Scientist: The target is a putative adenylate kinase from Euryarchaeota.

Target sequence: MMIALSGTPGTGKTSVARELQKRGVPVTYATDTVGPYRIGEDPDRDTDIIDDERWVSEFTPVNGIVEGHLTHLLPADRIIILRCHPSILKDRLKKRGYSEVKIQENIEAEILDVTLAEAFDIHDEEKLYEIDTTHMDIAECADKIEEIIRGTAQPSIGIVDWLISCGDML

Starting minibinder sequence: SKEKRRETMNYKLKIANKWNEEMALKQAASVAGNPDKLSEADQARYDEILLEMVEEYLKLVEVLQ

In silico complex, binder last:
């Protein structure tokens, strides 16, 4: 069983994946698999450019969690999308030292529900699990993800609407 | 209702697709070494994308009411 753990940068994916790994959950980090698909650099955003379509089409299914901000595009059995209030996300990305351009773009993606919209387009709604991490610690989030892994959690989407409350940040 | 959710998500997907196209234009400019300026053609397409996103946003607001 492959379970995608996705969400905009800063929503807590990596921290939660590390916690799950410490608990004995198999975890694959997408960043460890994208090297063959690197096609350039974006100097303005200090990031690598990945051939995402090829990465998705060629990805060999693995057992456990696959963590990364594009993993919701994979043919996983369950899709977990971490959400975070845009004001909190902004503060986290500033602490990471992201440029103002990169911060704004990630905030926009979170407000516009880009990850959820992309997942909903290609997956059955019954595979989708949103978790609002705004006021949730790492251990709490890992507990909820373990319920999803065990199959005892109910699918859930539409749990936040940042466009209504945070549209002025666009 | 599931029907309203599907309609809402369809508009959100259209907006997400336009946003992704905008990001691709900005990335192409960065790779080309023009971080502060788009070419005239890319600027025209960027402006068009923004208008299209506003149009889809207004449709989404109507559905949410």
């Amino acid at each position: 069983m492959m379970i995608a753990l996705s969400g905009t940068p800063g929503t807590g994916k990596t921290s939660v994946a590390r916690e799950l790994q410490k608990r004995g959950v198999p975890v694959t980090y997408a960043t460890d698999t994208v090297g063959p698909y690197r096609i350039g650099e974006d100097p303005d955003r200090d990031t690598d450019i990945i051939d995402d379509e090829r990465w998705v089409s060629e990805f060999t299914p693995v057992n456990g969690i696959v963590e990364g901000h594009l993993t919701h595009l994979l043919p996983a059995d369950r899709i977990i999308i971490l959400r975070c209030h845009p004001s909190i996300l902004k503060d986290r990305l500033k602490k990471r030292g992201y440029s103002e351009v990169k911060i704004q773009e990630n905030i926009e993606a979170e407000i516009l529900d880009v990850t959820l919209a992309e997942a909903f387009d290609i997956h059955d709604e019954e595979k989708l699990y949103e978790i609002d991490t705004t006021h949730m610690d790492i251990a709490e989030c890992a507990d909820k993800i373990e319920e999803i892994i065990r199959g005892t959690a109910q699918p859930s989407i539409g749990i936040v609407d940042w466009l209504i409350s945070c549209g002025d940040m666009l | 209702s599931k029907e309203k959710r599907r309609e809402t998500m369809n508009y959100k997907l259209k907006i997400a697709n336009k946003w992704n196209e905008e990001m691709a234009l900005k990335q192409a400019a960065s790779v080309a070494g023009n971080p502060d300026k788009l070419s005239e053609a890319d600027q025209a397409r960027y402006d068009e994308i923004l208008l299209e996103m506003v149009e889809e946003y207004l449709k989404l607001v109507e559905v949410l009411q």

All structures here are computer models, and the effects on binding are predicted from them, not measured. What does Arg6Glu do in the binder's first helix?

Colleague: Predicted binding is essentially unchanged, so the starting design remains the running best. Either side chain only grazes the target's Phe120, which may be why reversing the charge matters so little.

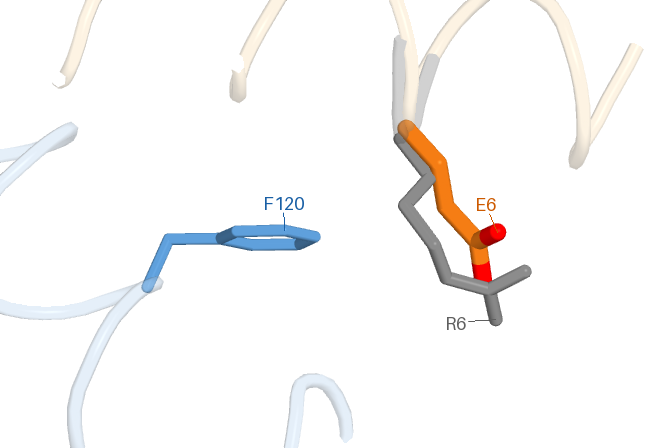
Arg6Glu beside target Phe120, with the old side chain in gray, the new one in orange and the target in blue. Each close-up shows one of several predicted models, with close polar atoms joined by dashes; the text goes by what most predictions agree on, which may be fewer bonds.

Scientist: What about Met9Tyr, Ala16Val and Met23Gln together, along the same helix?

Colleague: Predicted affinity is higher, and this becomes the running best. Met9 lies against the target's Leu116, Ala117 and Phe120. Tyr9 keeps Leu116 and Phe120 and adds a hydrogen bond to the backbone of target Gly158, a good use of a nonpolar ring with a polar tip. Val16 and Gln23 retain their predecessors' target partners, Val114 and Glu105 respectively. Binder Lys12 also gains a salt bridge to target Asp161. No single change can take the credit.

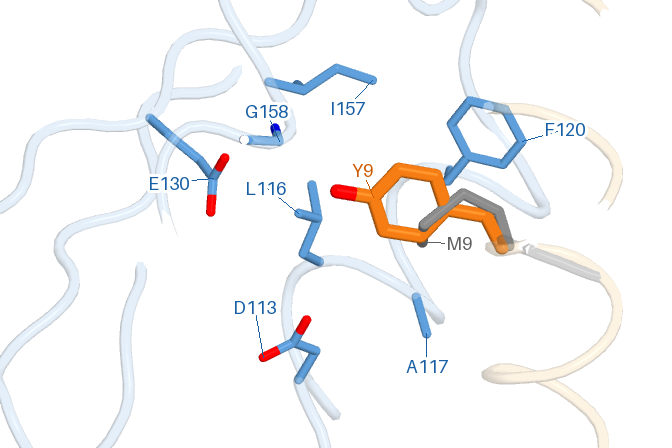
Met9Tyr among target residues including Leu116, Ala117, Phe120 and Gly158.

Scientist: On that background, how do Val16Tyr, Gln23Lys and Leu51Val fare?

Colleague: They underperform badly in silico. Tyr16 reaches target Ala109 as well as Val114, but the binder shifts, and its Tyr9 loses the backbone hydrogen bond. Lys23 leaves target Glu105 and sits near the positive target Arg45. Crowding and charge repulsion are both plausible causes. Position 51, in the binder's second helix, has no lasting target contact in either form.

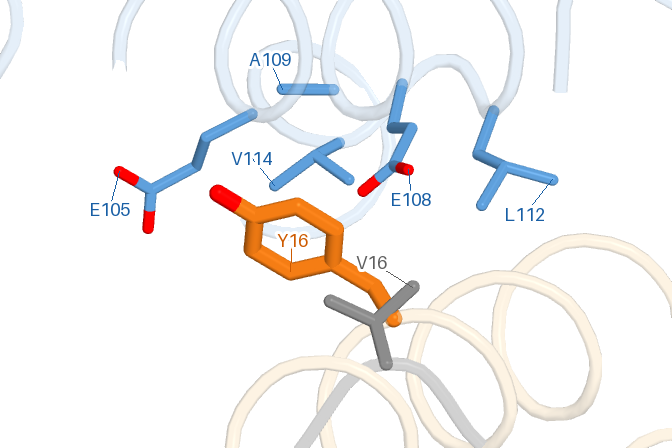
Val16Tyr near target Ala109, Leu112 and Val114, with the old binder superimposed on the new pose.

Scientist: And Val61Leu alone, in the second helix?

Colleague: The predicted effect is strongly negative. Val61 only brushes target Ile164, and Leu61 has no consistent partner. Elsewhere, binder Leu58 loses Ile164 and binder Tyr9 loses its bond to target Gly158. The longer side chain may disturb how the helices sit, since its own contacts hardly explain so large a drop.

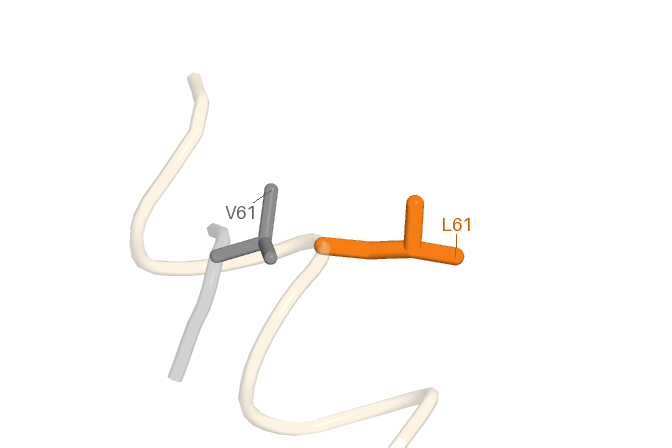
Val61Leu, with the old binder superimposed on the new pose and no target residue near enough to draw.

Scientist: What happens with Lys12Leu, Gln23Glu and Leu51Pro?

Colleague: Predicted binding is greatly reduced, and the binder cannot be placed reliably, so its new contacts are unknown. Leucine cannot reproduce Lys12's salt bridges to target Asp113 and Asp161. Glu23 would put a negative charge beside target Glu105, and proline could break the binder's second helix. Any of these might contribute.

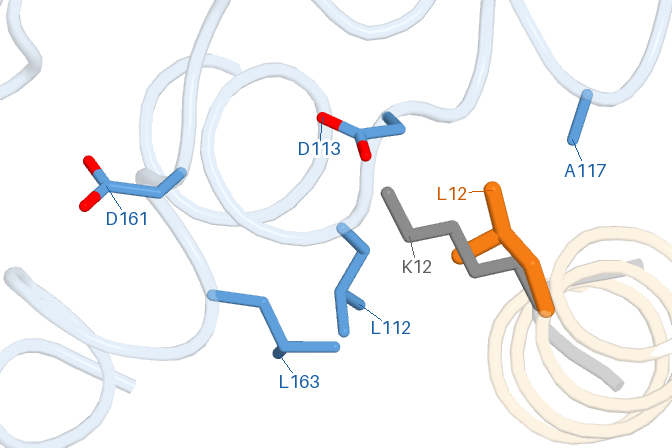
Lys12Leu with target residues including Asp113, Asp161 and Leu163.

Scientist: How does Gln23Tyr do by itself?

Colleague: Predicted affinity is much lower. The tyrosine still meets target Glu105 and adds target Arg45, but binder Ser30 loses a hydrogen bond to target Asp44, and binder Val54 parts from target Leu163. A bulky ring here seems to make its local contact at the expense of others.

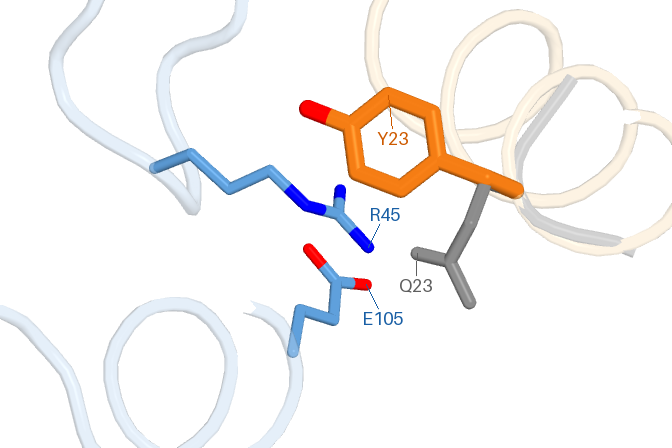
Gln23Tyr beside target Arg45 and Glu105.

Scientist: What about Val31Leu, toward the end of the first helix?

Colleague: It underperforms the running best in silico. Leucine keeps valine's contact with target Ile49 and also reaches target Ile39. However, the neighbouring binder Ser30 loses its hydrogen bonds to target Asp44, and binder Asp36 comes close to that same acid. The added nonpolar contact apparently fails to repay those costs.

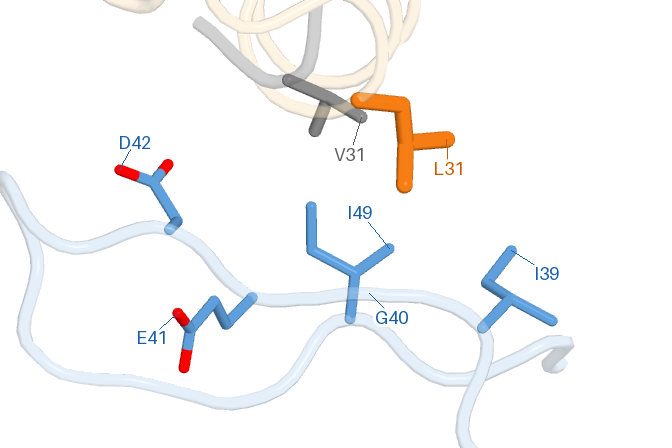
Val31Leu with target residues including Ile39, Asp42 and Ile49.

Scientist: And Tyr57Asn, in the second helix?

Colleague: Predicted binding is sharply reduced. Tyr57 rests against target Asp161 and Leu163 and hydrogen-bonds to Asp161, whereas asparagine retains only Leu163. Although it too can form hydrogen bonds, it probably lacks the reach and broad surface this site needs.

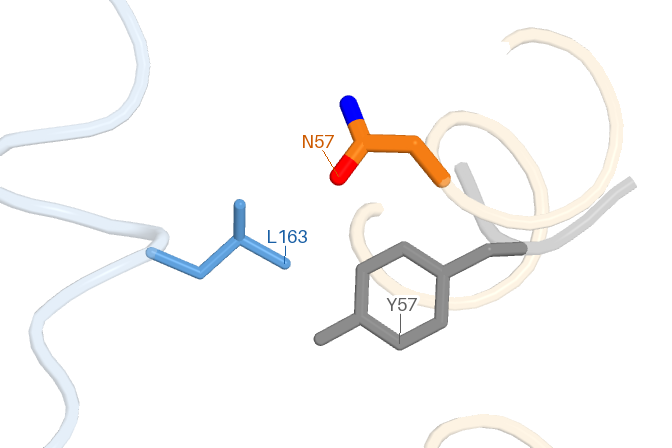
Tyr57Asn near target Leu163, with the old binder superimposed on the new pose.

Scientist: What does Lys37Ile do in the binder's loop?

Colleague: The predicted effect is positive, so it joins Tyr9, Val16 and Gln23 in the running best. Lys37 forms a salt bridge with target Asp44, while isoleucine makes no persistent target contact, and binder Lys2 also loses touch with target Glu125. These contacts don't explain the gain, though an exposed salt bridge is often worth little because water competes for both charges.

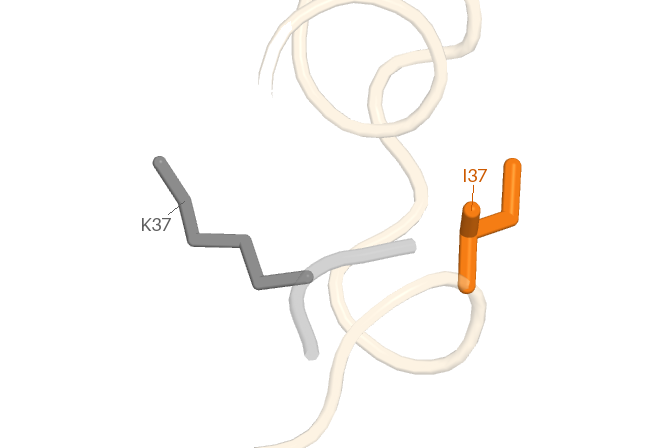
Lys37Ile, with the old binder superimposed on the new pose and no target residue near enough to draw.

Scientist: From there, what about Tyr9Met, Ser30Lys and Val54Tyr?

Colleague: That design has far lower predicted affinity. Met9 still covers target Leu116 and Phe120 but lacks the bond to target Gly158. Lys30 replaces serine's hydrogen bonds to target Asp42 and Asp44 with salt bridges, and Tyr54 loses valine's contact with target Leu163. The links from binder Lys26 to target Glu105 and from binder Tyr57 to target Asp161 also lose their salt bridge and hydrogen bond, respectively. Matching the acidic loop's charge seems insufficient to offset all this.

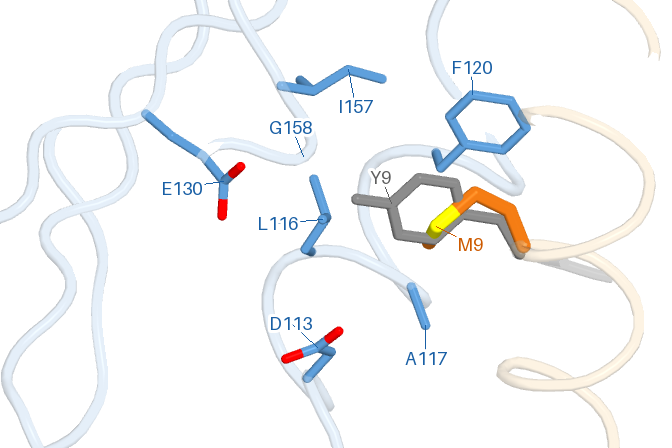
Tyr9Met among target residues including Leu116, Phe120, Ile157 and Gly158.

Scientist: How about Arg5Ile, early in the first helix?

Colleague: Predicted binding stays about level, and the running best keeps Arg5. Isoleucine preserves the contact with target Ile157 but gives up the salt bridge to target Glu125. Binder Arg6 then pairs with Glu125, which may compensate.

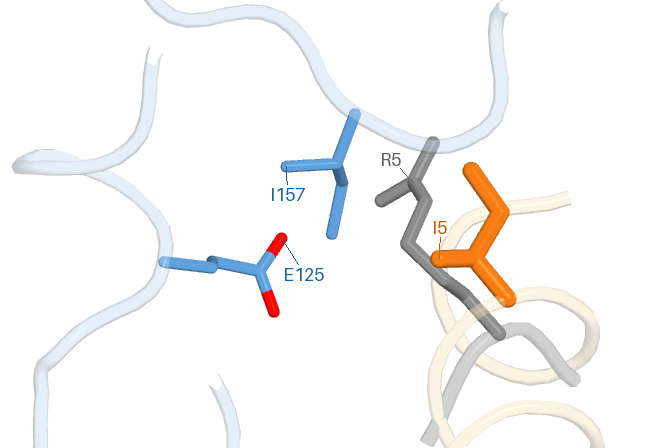
Arg5Ile beside target Glu125 and Ile157.

Scientist: What if Tyr9Met, Val16Ala and Gln23Met restore those starting residues while Ile37 stays?

Colleague: The predicted effect is large and negative. Ala16 and Met23 still touch target Val114 and Glu105 respectively, but Met9 makes no bond to target Gly158. Salt bridges also disappear between binder Lys12 and target Asp161, and between binder Lys26 and target Glu105. This supports Tyr9, Val16 and Gln23 as a group without separating their roles.

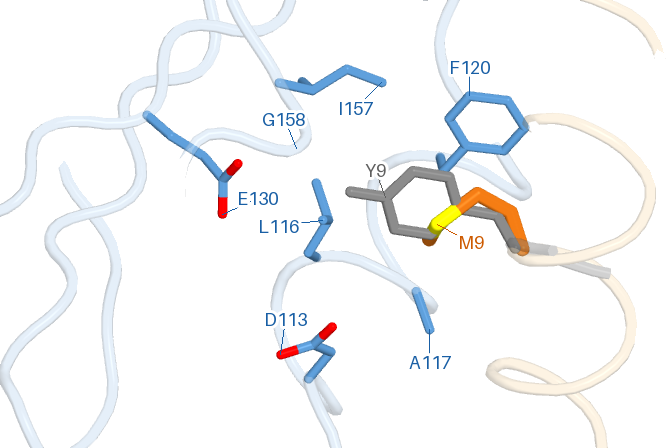
Tyr9Met with target residues including Leu116, Ala117, Phe120 and Gly158.

Scientist: And Arg6Ile, Tyr9Ile and Trp19Tyr, all in the first helix?

Colleague: They underperform severely in silico, with no trustworthy bound arrangement to inspect. In the running best, Trp19 spans target Glu105, Glu108, Ala109, Leu112 and Val114 and hydrogen-bonds to Glu108. A smaller ring may fill that patch poorly. Ile9 also lacks tyrosine's hydroxyl, and Ile6 replaces an arginine that now leans on target Phe120, so the cause stays unresolved.

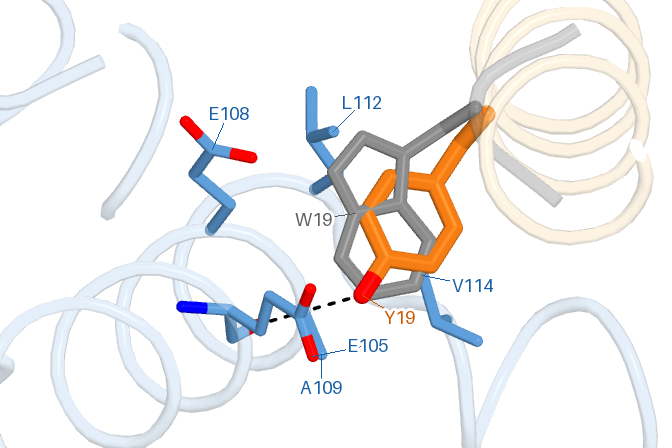
Trp19Tyr with target Glu105, Glu108, Ala109, Leu112 and Val114.

Scientist: What comes of combining Arg5Ile, Leu13Lys and Val31Ile?

Colleague: Predicted affinity is lower. Lys13 trades leucine's packing against target Ala117 and Asp121 for a salt bridge to Asp121. Ile31 settles against target Ile49, which valine only skims, and Ile5 again gives up target Glu125. The hydrogen bonds from binder Tyr9 to target Gly158 and binder Asn20 to target Glu118 are lost. Since Arg5Ile alone is about neutral, the other changes or the combination are likelier causes.

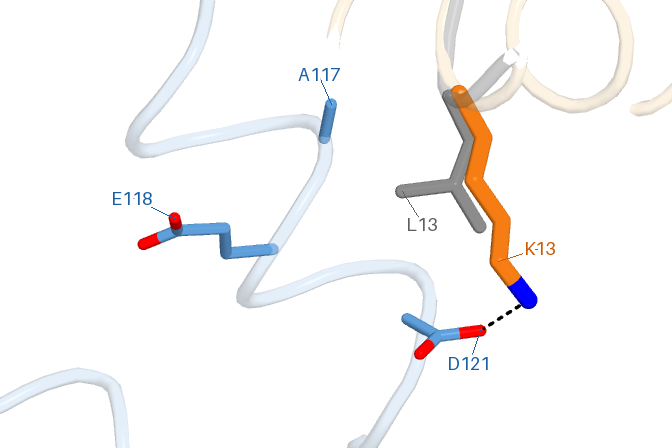
Leu13Lys beside target Ala117, Glu118 and Asp121.

Scientist: How do Lys12Tyr, Gln27Phe and Tyr57Gln fare?

Colleague: Predicted binding is heavily reduced, and the binder's placement is too uncertain to read contacts from. In the running best, Lys12 and Tyr57 both engage target Asp161, while Gln27 meets target Ile49. Removing lysine's charge and tyrosine's reach could undo the grip on Asp161, consistent with Tyr57Asn. Phe27 cannot be judged separately.

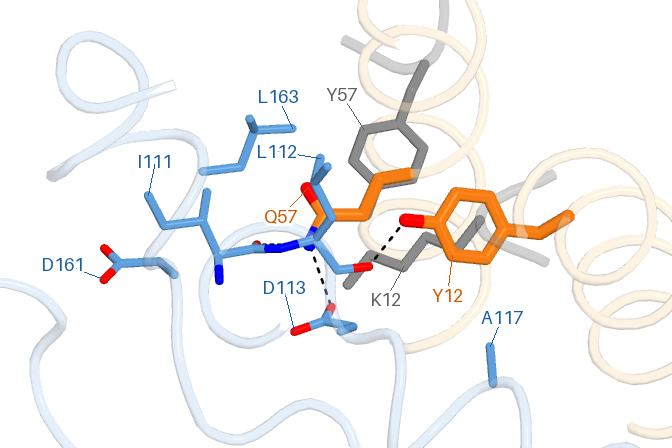
Lys12Tyr and Tyr57Gln with target residues including Asp113, Asp161 and Leu163.

Scientist: What about Tyr9Trp, Ser30Arg and Val31Arg?

Colleague: This design underperforms by a wide margin in silico. Trp9 covers target Asp113, Leu116, Ala117 and Phe120 but misses the Gly158 backbone. Arg30 exchanges serine's hydrogen bonds for salt bridges to target Asp44 and Glu105, and Arg31 lies against target Ile49. Binder Gln23 and Lys26 both lose Glu105, so the new pairing may simply displace existing ones.

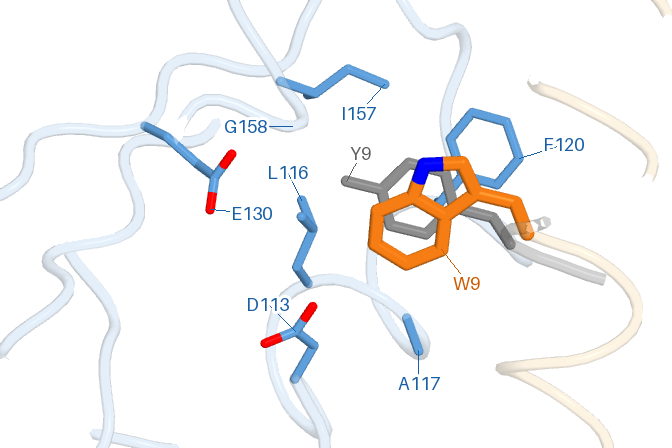
Tyr9Trp among target residues including Asp113, Leu116, Phe120 and Gly158.

Scientist: Which design is best overall?

Colleague: The one carrying Met9Tyr, Ala16Val, Met23Gln and Lys37Ile. Its predicted binding is greatly improved over the start, and its interface is modelled with confidence.

Final sequence: SKEKRRETYNYKLKIVNKWNEEQALKQAASVAGNPDILSEADQARYDEILLEMVEEYLKLVEVLQ

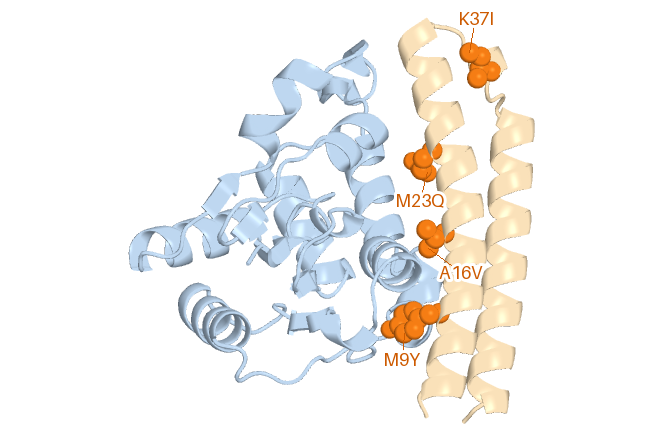
The whole final complex, with the target pale blue, the binder pale orange and side chains that differ from the start as orange spheres.

Scientist: So what does this target want from a binder?

Colleague: The predictions favor a first helix that covers the target's nonpolar patches while pairing with the surrounding acids. At its centre, they favor a broad aromatic Trp19 over target Ala109, Leu112 and Val114, a compact Val16 on Val114, and a nonpolar Leu13 on target Ala117. Binder Tyr9 both covers target Phe120 and reaches the Gly158 backbone, while a positive Lys12 bridges target Asp113 and Asp161. These preferences come from grouped changes, so each is tentative.

Single changes give firmer support to binder Tyr57 against target Asp161 and Leu163, to a slim Gln23 over tyrosine beside target Glu105, to valine over leucine at binder positions 31 and 61, and to isoleucine over lysine at 37. A small hydrogen-bonding Ser30 appears to suit the target's Asp42 and Asp44, while binder positions 5 and 6 each tolerate the change tried alone.

The predictions argue against bulky rings at binder positions 16 and 23, a shorter side chain at 57, and probably proline within a helix. They also disfavor adding a salt bridge or nonpolar contact at the cost of existing hydrogen bonds.